Redesigning a nanobody against Paenibacillus Cmr5

The target is Cmr5, a CRISPR type III-B/RAMP module-associated protein from an unclassified Paenibacillus, or possibly one domain of it: MNSLEQQYAVKVLSCMNEVLNNEEKFMVDYGRLCHKFPYMVLTNGLRLTVAFYQGKGKKDKAYSIFIKDLGEVLDLTAWNEMMNKGVGPADYRMLTMRSLKAAAWFKRYAQTILQVDSDDDSTISTPELKDLQAPRATDGGA

The starting binder is a 114-residue nanobody (VHH): QVQLVESGGGLVQAEGSLRLSCLVSGDISSFIFMGWYRQAPGKQREFVARITIFGGINYADSVRGRFTISKDNSKKTLYLQMGSLQPEDTAVYYCRLRTRSDYWGQGTQVTVSS

Predicted structure:
């Protein structure tokens, strides 16, 4: 494990410690989002995934806290600055790779520490992708 | 297989104290948290206190400052020291071990007379 991976592991472990000091429902919700994030990045790209989490985070603090925690693990000043049109293709690909590497630690610890497993359905059974592609005014904020 | 056995309940006067114990038997290779819950007659079971795998301690607002949770890993025992007891603390108190398989004890009655 290289130095960058070691840094991610330590920072993500600290995030898990803080998550465990929250209500059990939040812990479970946060853990599910850890599993979903890398899947959504691989299928929809980083920009759309971050925008989706930020949008959902307006009503669901598990989304907003996860995306904030990931940004802090990556040492980002702000997601919007890194996602704007001024970022070159190589920088965007590097950010995507770093995000997936950090997210792998979130997913690992969600399963091993929070003991929240990924869903058995290989497709996302929650409405996260549907919310991005075909939003109705409200579908419950999940 | 994991089993939880509570003890230490009973009848106590208001402003009194009790110490509950929960003996954990069986193989606990990992857990998320251990804690205490209570259920008063006609009410839903509610959270009281817990210790996380990282040693973080959380209390319900209604018991903060009056109750203290602790554990002794060598004795496989979880404790709840209850002080400044009030009649509204009257309930059956349950020990819980939260893992992928959620484990509960049978409960111990605590009755606080006014």
């Amino acid at each position: 494990m290289n130095s960058l991976e070691q840094q991610y592991a330590v920072k993500v472990l600290s995030c898990m410690n803080e998550v465990l000091n929250n209500e059990e429902k939040f812990m479970v919700d946060y853990g599910r989002l850890c599993h979903k994030f890398p899947y959504m990045v691989l299928t929809n790209g980083l920009r759309l995934t971050v925008a989706f989490y930020q949008g959902k985070g307006k009503k669901d603090k598990a989304y907003s806290i996860f995306i904030k925690d990931l940004g802090e693990v990556l040492d980002l000043t702000a997601w919007n600055e890194m996602m704007n049109k001024g970022v070159g293709p190589a920088d965007y690909r590097m950010l995507t790779m770093r995000s997936l590497k950090a997210a792998a630690w979130f997913k690992r610890y969600a399963q091993t520490i929070l003991q929240v497993d990924s869903d058995d359905d290989s497709t996302i059974s929650t409405p996260e992708l549907k919310d991005l592609q075909a939003p109705r005014a409200t579908d419950g904020g999940a | 297989q994991v089993q939880l056995v509570e003890s230490g309940g009973g009848l106590v006067q208001a402003e009194g104290s009790l110490r509950l114990s929960c003996l954990v038997s069986g193989d606990i290779s990992s857990f998320i948290f251990m804690g205490w819950y209570r259920q008063a007659p006609g009410k839903q079971r509610e959270f009281v206190a817990r210790i996380t795998i990282f040693g973080g301690i959380n209390y319900a607002d209604s018991v903060r400052g009056r109750f203290t949770i602790s554990k002794d890993n060598s004795k496989k025992t979880l404790y709840l020291q209850m002080g400044s007891l009030q009649p509204e603390d009257t309930a059956v108190y349950y020990c819980r071990l939260r893992t992928r398989s959620d484990y509960w004890g049978q409960g111990t009655q605590v009755t606080v007379s006014s």

The site takes in two helical stretches of the target, around Leu13 to Met27 and Gln111 to Leu114, and the loop from Gln115 to Asp117. It mixes hydrocarbon side chains with amides and two acids, Glu24 and Asp117, and all three nanobody CDRs reach it. Residues are numbered sequentially along each chain, not by an antibody scheme. Every structure here is a computed model and every binding outcome a prediction, with nothing measured.

1. The first design carries R98F in CDR3, where the binder's Arg98 forms a salt bridge with the target's Glu24. The replacement is predicted to weaken affinity greatly. The model finds no reliable placement for the binder, so there are no new contacts to read. Probably a rigid, uncharged ring is a poor substitute for a flexible, positive side chain beside a carboxylate. The starting design stays.

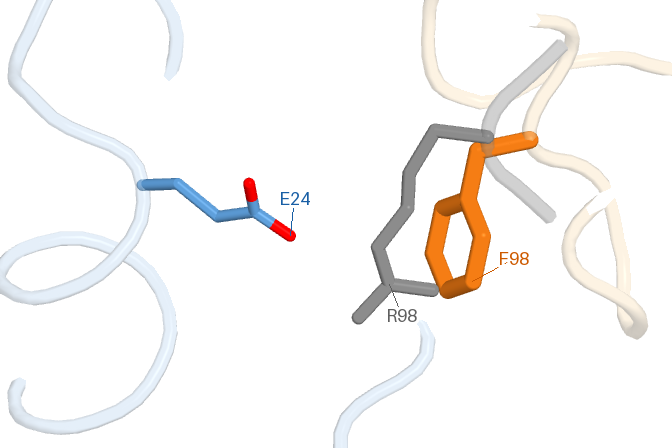
R98F beside the target's Glu24, with the old side chain in gray, the new one in orange and target residues in blue. Only one of the repeated predictions is pictured each time, with dashes for its possible hydrogen bonds; the text goes by what most predictions agree on, which may be fewer bonds.

2. G56S replaces a CDR2 glycine that only grazes the target's Asn21. With this replacement, predicted binding is better. Ser56 hydrogen-bonds to the target's Asn17, and the binder shifts so that its Ile32 also meets the target's Leu20. A small hydroxyl suits an amide neighbor, although the gain could owe as much to the shift as to the bond. G56S is carried forward.

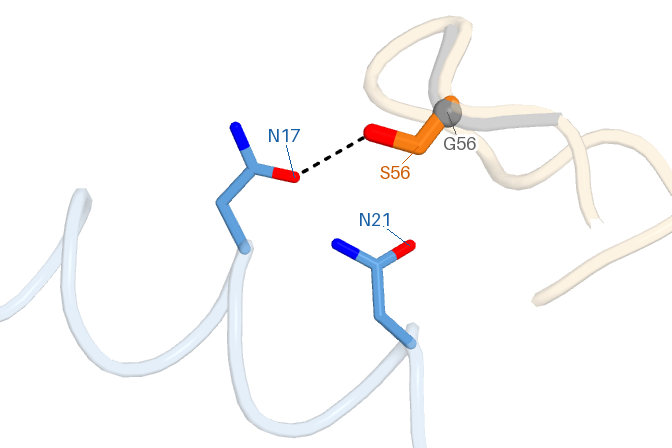
G56S with the target's Asn17 and Asn21.

3. I32R, T52Q and R100H come together. The binder's Ile32 lies against the target's Leu20, Met27 and Gln115, and its Thr52 against Leu20. Its Arg100 pairs with the target's Asp117, hydrogen-bonds to the Gln111 backbone, and meets Gln115 through packing and a main-chain hydrogen bond. In the prediction, the combination hurts badly, and no dependable complex emerges. Putting long polar side chains against a greasy surface is a plausible cause, but the blame cannot be divided among the three. None is kept.

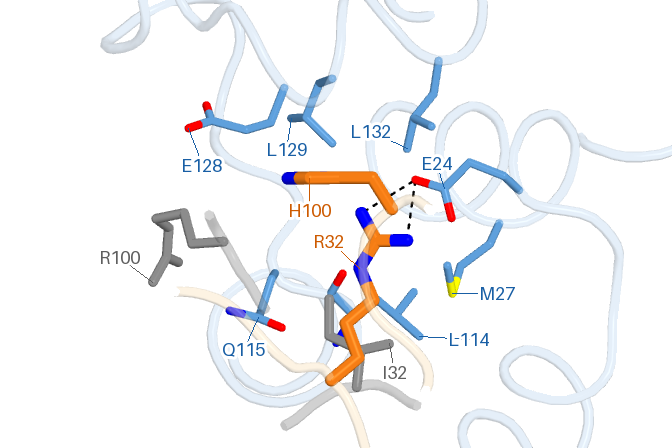
I32R and R100H, with target residues including Glu24, Met27, Leu114 and Gln115.

4. I32T stands alone, at the CDR1 isoleucine that contacts the target's Leu20, Met27 and Gln115. Afterward, the binder is predicted to hold on more tightly than the best design so far. Thr32 rests against the target's Leu20 and Leu114 and hydrogen-bonds to the backbone of Ile113 and Leu114. The binder's Phe33 now reaches the target's Met27, and its Arg98 bonds to the backbone of Leu114 and Gln115, while Ser56 loses its bond and Arg100 its packing against Gln115. Threonine likely fits because it keeps a branched, partly nonpolar shape while offering a hydroxyl to backbone groups at a helix end. I32T joins G56S.

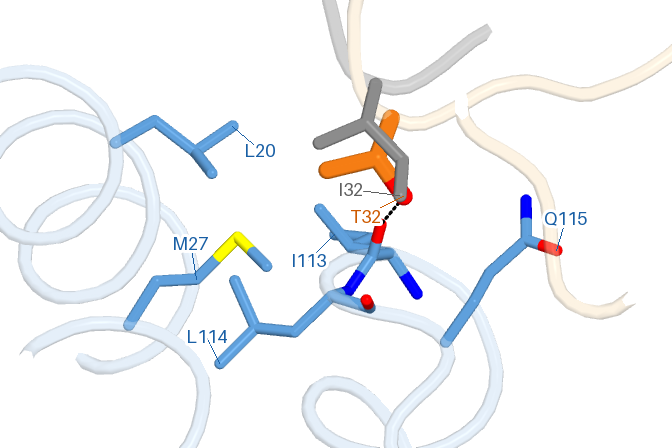
I32T among the target's Leu20, Met27, Ile113, Leu114 and Gln115.

5. I53V shortens a CDR2 side chain that just brushes the target's Leu20 and Ile113. This makes no real difference to predicted binding. Val53 has the same faint contacts, suggesting that the extra carbon contributes little. The replacement is not adopted here.

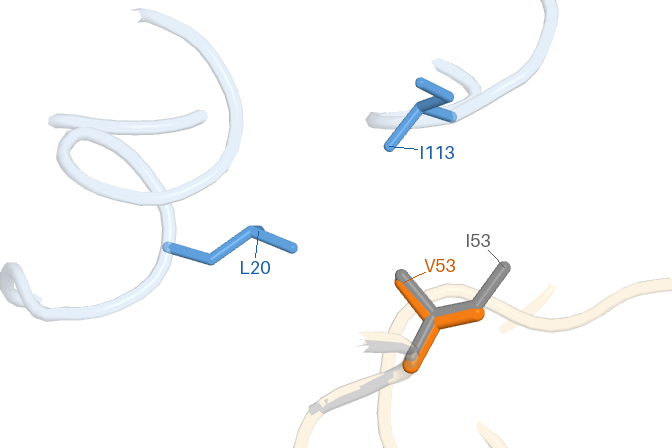
I53V near the target's Leu20 and Ile113.

6. F54H changes the CDR2 ring that nestles among the target's Leu13, Met16, Asn17, Leu20 and Ile113. Predicted affinity falls sharply, and the binder has no well-defined position. Histidine is also a flat ring, but it is smaller and its nitrogens want hydrogen-bond partners. This mostly hydrocarbon patch presumably cannot repay the cost of taking them out of water. Phe54 stays.

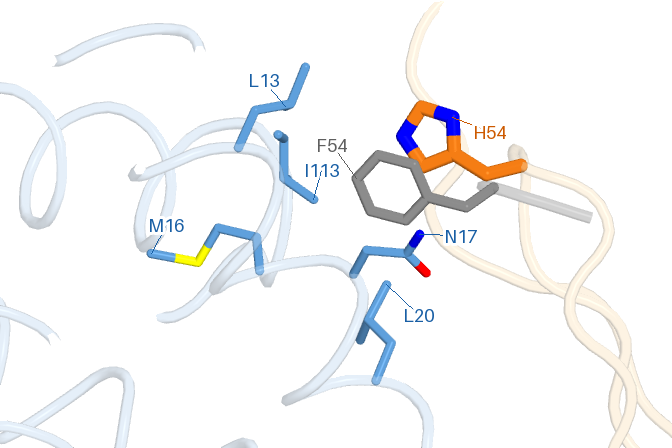
F54H with the target's Leu13, Met16, Asn17, Leu20 and Ile113.

7. This design combines F33I, R50D and S56N. The binder's Phe33 lies against the target's Glu24 and Met27, its Arg50 hydrogen-bonds to the backbone of Leu20 and Asn22, and its Ser56 lightly touches Asn17 and Asn21. With these made, binding is likely to be much poorer. The binder docks differently, with Ile33 against the target's Leu13 and Asn17, Asp50 skimming Asn17 and Asn56 skimming Val10. Aspartate cannot donate hydrogen bonds to backbone carbonyls as arginine can, which may contribute, but this design isolates no single cause. All three are dropped.

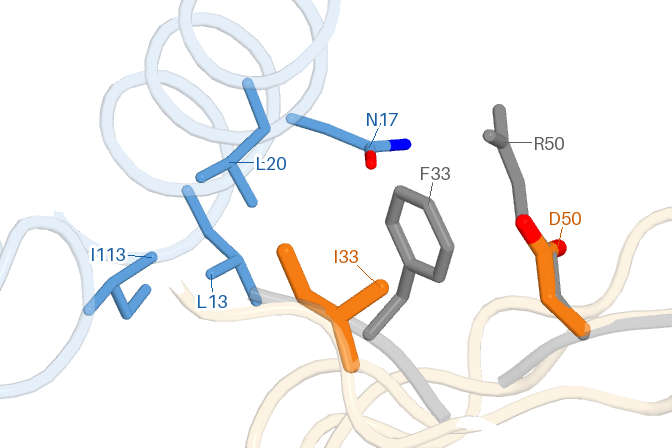
F33I and R50D with the target's Leu13, Asn17, Leu20 and Ile113.

8. T52P replaces the CDR2 threonine that rests on the target's Leu20. The change seems to hurt predicted binding severely, leaving no trustworthy arrangement of the two proteins. Proline could supply a nonpolar contact, but it removes a backbone NH and restricts the chain, so it may distort the loop that presents the binder's Phe54. Thr52 is retained.

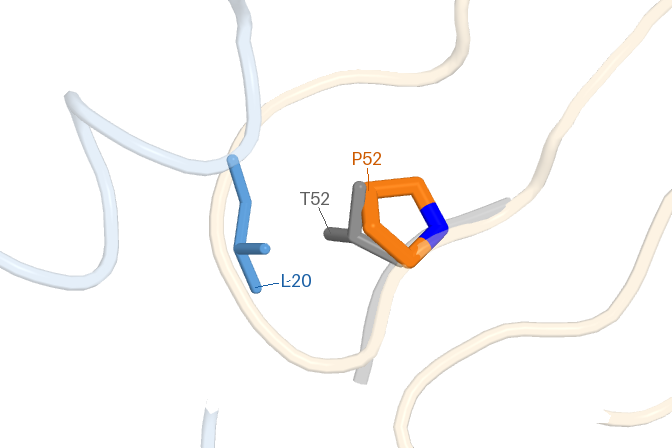
T52P beside the target's Leu20.

9. Next come F31L, F54R and T99I. The binder's Phe31 and Thr99 make only glancing contact with the target's Gln115, whereas its Phe54 covers the patch around Leu13, Met16, Leu20 and Ile113. After these replacements, the binder is expected to hold on far more loosely than the best design so far, and the model cannot settle on a complex. A charge in that nonpolar patch is the natural suspect, given the histidine result, though the other two replacements are not cleared. None goes forward.

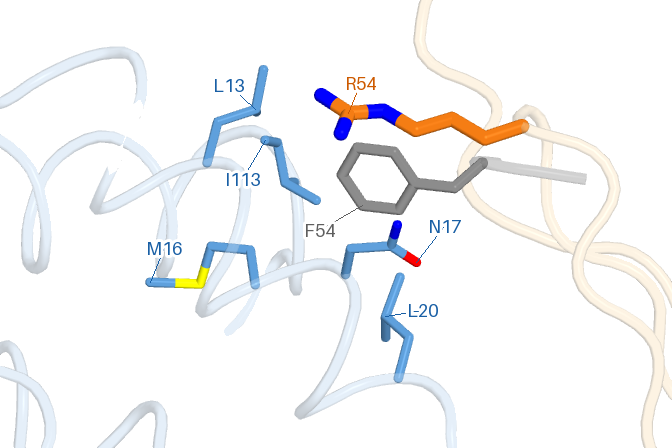
F54R with the target's Leu13, Met16, Asn17, Leu20 and Ile113.

10. R96D reverses the charge of a CDR3 residue that forms a salt bridge with the target's Glu24. It makes predicted binding much weaker, with no credible docking. The likely reason is that an attraction becomes a repulsion between two carboxylates. Arg96 stays.

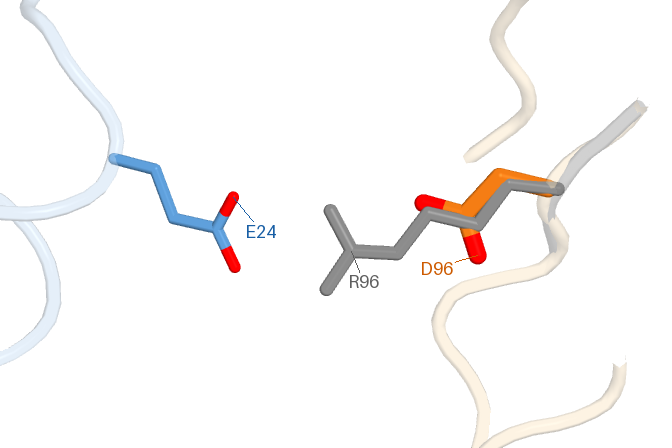
R96D beside the target's Glu24.

11. S56P replaces the CDR2 serine, which at this stage sits at the fringe of the target's Asn17 and Asn21. The prediction is a large loss of affinity, and the binder's placement becomes uncertain. Such slight contacts hardly explain this. Since glycine and serine are both accommodated, I suspect the loop needs a backbone conformation that proline cannot adopt. Ser56 is kept.

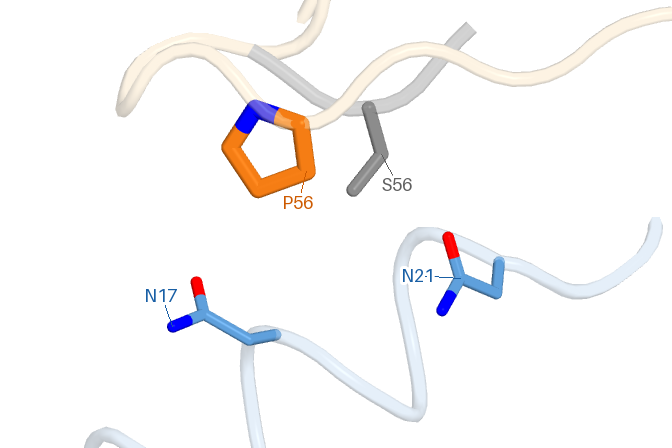
S56P near the target's Asn17 and Asn21.

12. N58Q lengthens a CDR2 amide that scarcely reaches the target's Leu20 and Asn21. With it, predicted binding is comparable. Gln58 lies against the target's Asn21 and hydrogen-bonds to it, and the binder's Ser56 bonds to Asn21 too. Polar bonds at an edge may simply replace equally good ones to water, so added contacts need not mean added affinity. Asn58 stays.

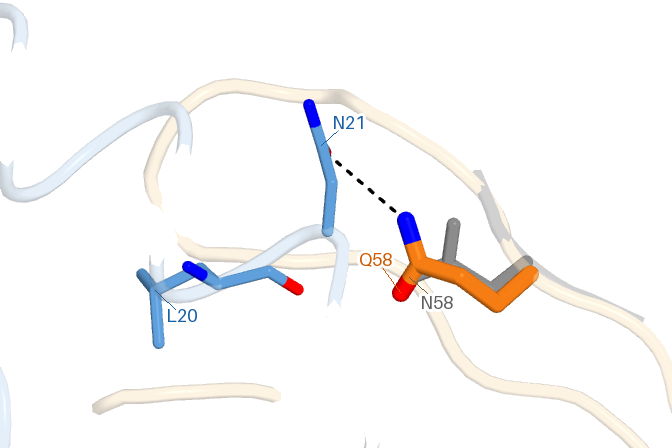
N58Q with the target's Leu20 and Asn21.

13. R50K, I53V and Y59H all fall in CDR2. The binder's Arg50 bonds to the backbone of the target's Leu20 and Asn22, its Ile53 brushes Leu20 and Ile113, and its Tyr59 has no consistent target contact. Together, the changes seem to help predicted binding. Lys50 keeps both backbone bonds, Val53 remains marginal and His59 also lacks a steady partner. Elsewhere, the binder's Thr32 gains packing against the target's Met27, and its Arg100 against Gln115. The interface may be seated a little better, but the contacts do not reveal which replacement is responsible, and I53V alone was neutral. All three are carried forward.

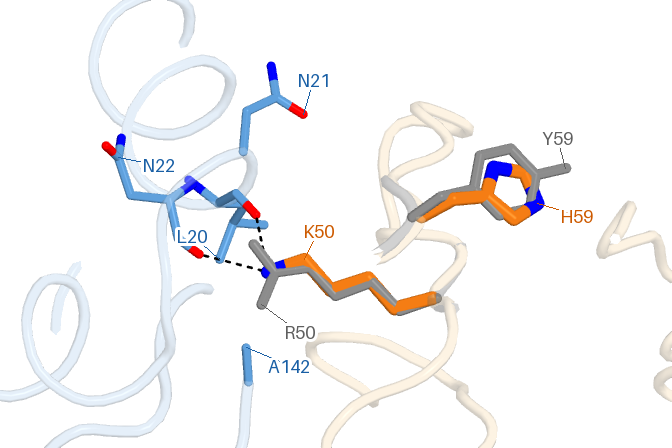
R50K and Y59H, with target residues including Leu20, Asn21 and Asn22.

14. T32L, K50W and T52E are made together. The binder's Thr32 touches the target's Leu20, Met27 and Leu114 and bonds to the backbone of Ile113 and Leu114. Its Lys50 bonds to the backbone of Leu20 and Asn22, and its Thr52 rests on Leu20. The modeled binder then holds on far more loosely than the best design so far and finds no convincing position. Losing a hydroxyl, swapping an amine for a bulky ring and setting an acid against leucine could each contribute. The set is discarded.

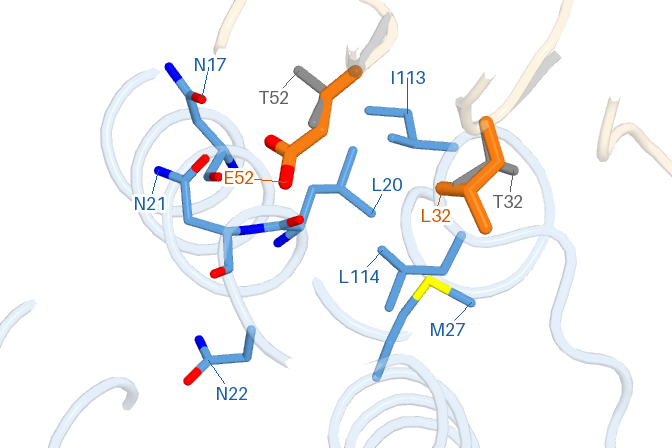
T32L and T52E, with target residues including Leu20, Met27, Ile113 and Leu114.

15. R100M replaces the CDR3 arginine that forms a salt bridge with the target's Asp117, bonds to the Gln111 backbone and lies along Gln115 and Asp117. Predicted binding is essentially no different. Met100 gives up the salt bridge and the Gln111 bond, but keeps the packing and the main-chain hydrogen bond to the target's Gln115. A long side chain and the backbone apparently do enough here without a charge. Arg100 nevertheless stays.

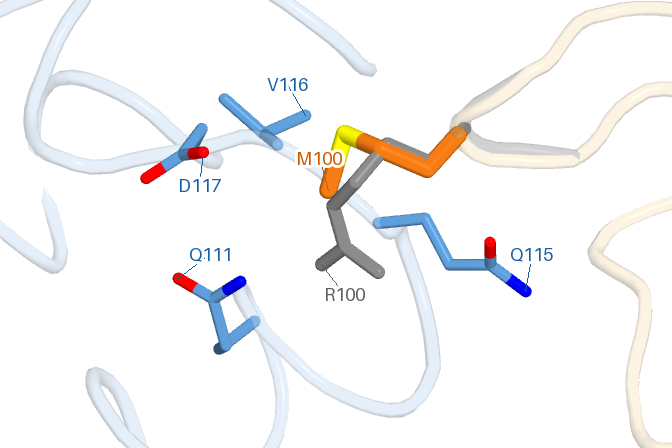
R100M with the target's Gln111, Gln115, Val116 and Asp117.

16. F33I now appears alone, replacing the CDR1 ring that lies against the target's Met27. It is predicted to weaken affinity greatly. Ile33 still touches Met27, and the binder's Arg98 now does too. However, the binder's Thr32 loses its contact with Met27 and its bond to the target's Leu114 backbone, and Arg100 loses its bond to Gln111. The ring may therefore brace its neighbors in a way that a branched aliphatic group cannot, which could also have contributed in design 7. Phe33 is retained.

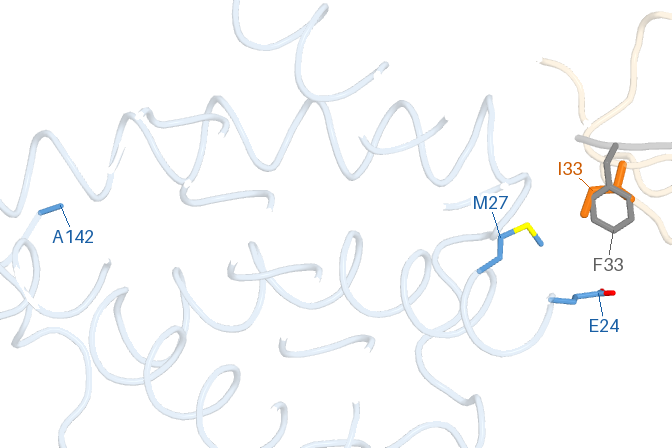
F33I, with target residues including Glu24 and Met27.

17. V53I restores the original CDR2 residue, where valine has only a light touch on the target's Leu20 and Ile113. With it, binding is likely to be comparable. Ile53 is just as peripheral, which agrees with design 5 and suggests that valine did not drive the gain in design 13. Val53 stays.

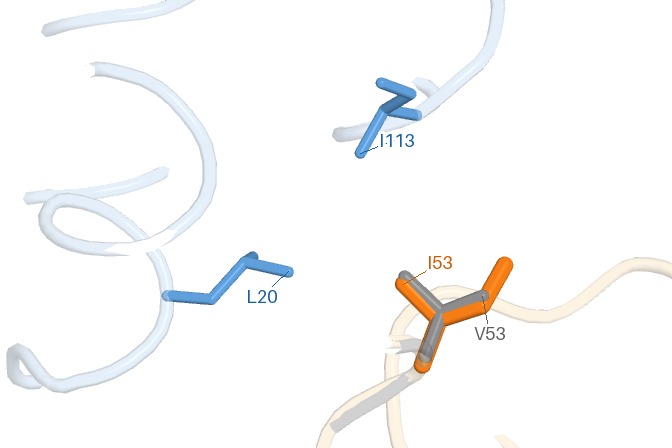
V53I near the target's Leu20 and Ile113.

18. T99N replaces a CDR3 threonine that grazes the target's Gln115. The change seems to do next to nothing to predicted binding. Asn99 makes the same slight contact, while the binder's Thr32 loses its packing against the target's Met27 and Arg98 loses its salt bridge with Glu24. That bridge thus looks dispensable here, with Arg96 still paired, so the cost of R98F may involve shape or hydrogen-bonding capacity as well as charge. Thr99 is kept.

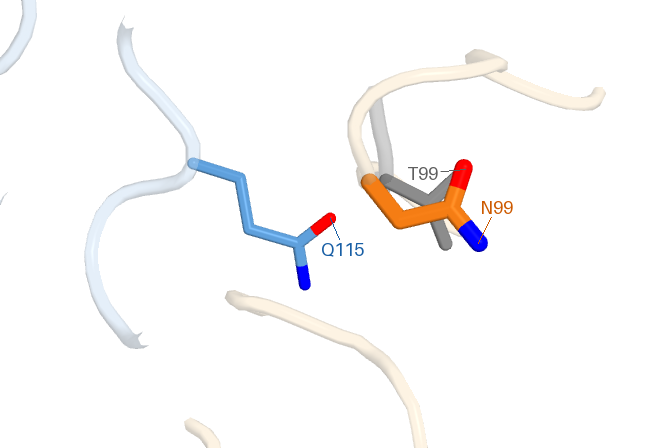
T99N beside the target's Gln115.

The best design overall is design 13, which carries I32T, R50K, I53V, G56S and Y59H. It is predicted to bind far better than the start, with a confidently modeled interface. Its sequence is: QVQLVESGGGLVQAEGSLRLSCLVSGDISSFTFMGWYRQAPGKQREFVAKITVFGSINHADSVRGRFTISKDNSKKTLYLQMGSLQPEDTAVYYCRLRTRSDYWGQGTQVTVSS

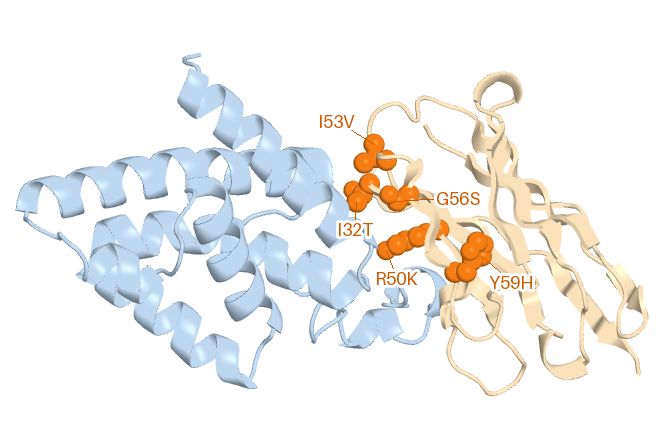
The final complex, with the target in pale blue, the binder in pale orange and side chains that differ from the start as orange spheres.

For this target, the predictions favor a nonpolar center bordered by hydrogen bonds and positive charge. On the binder, that means phenylalanine at 54 for the target's Leu13, Met16, Leu20 and Ile113, and phenylalanine at 33 against Met27. Threonine is favored at 32, where it can both pack and bond to the target's backbone at Ile113 and Leu114. The binder's Arg96 and Arg98 face the target's Glu24, and lysine or arginine at 50 reaches the backbone of Leu20 and Asn22. In CDR2, threonine at 52 and serine at 56 are preferred.

The models allow more freedom at binder positions 53, 58 and 99, which accept conservative replacements, and at 100, which accepts methionine. They disfavor a polar side chain at 54, isoleucine at 33, an acid at 96, phenylalanine at 98, and proline at 52 or 56.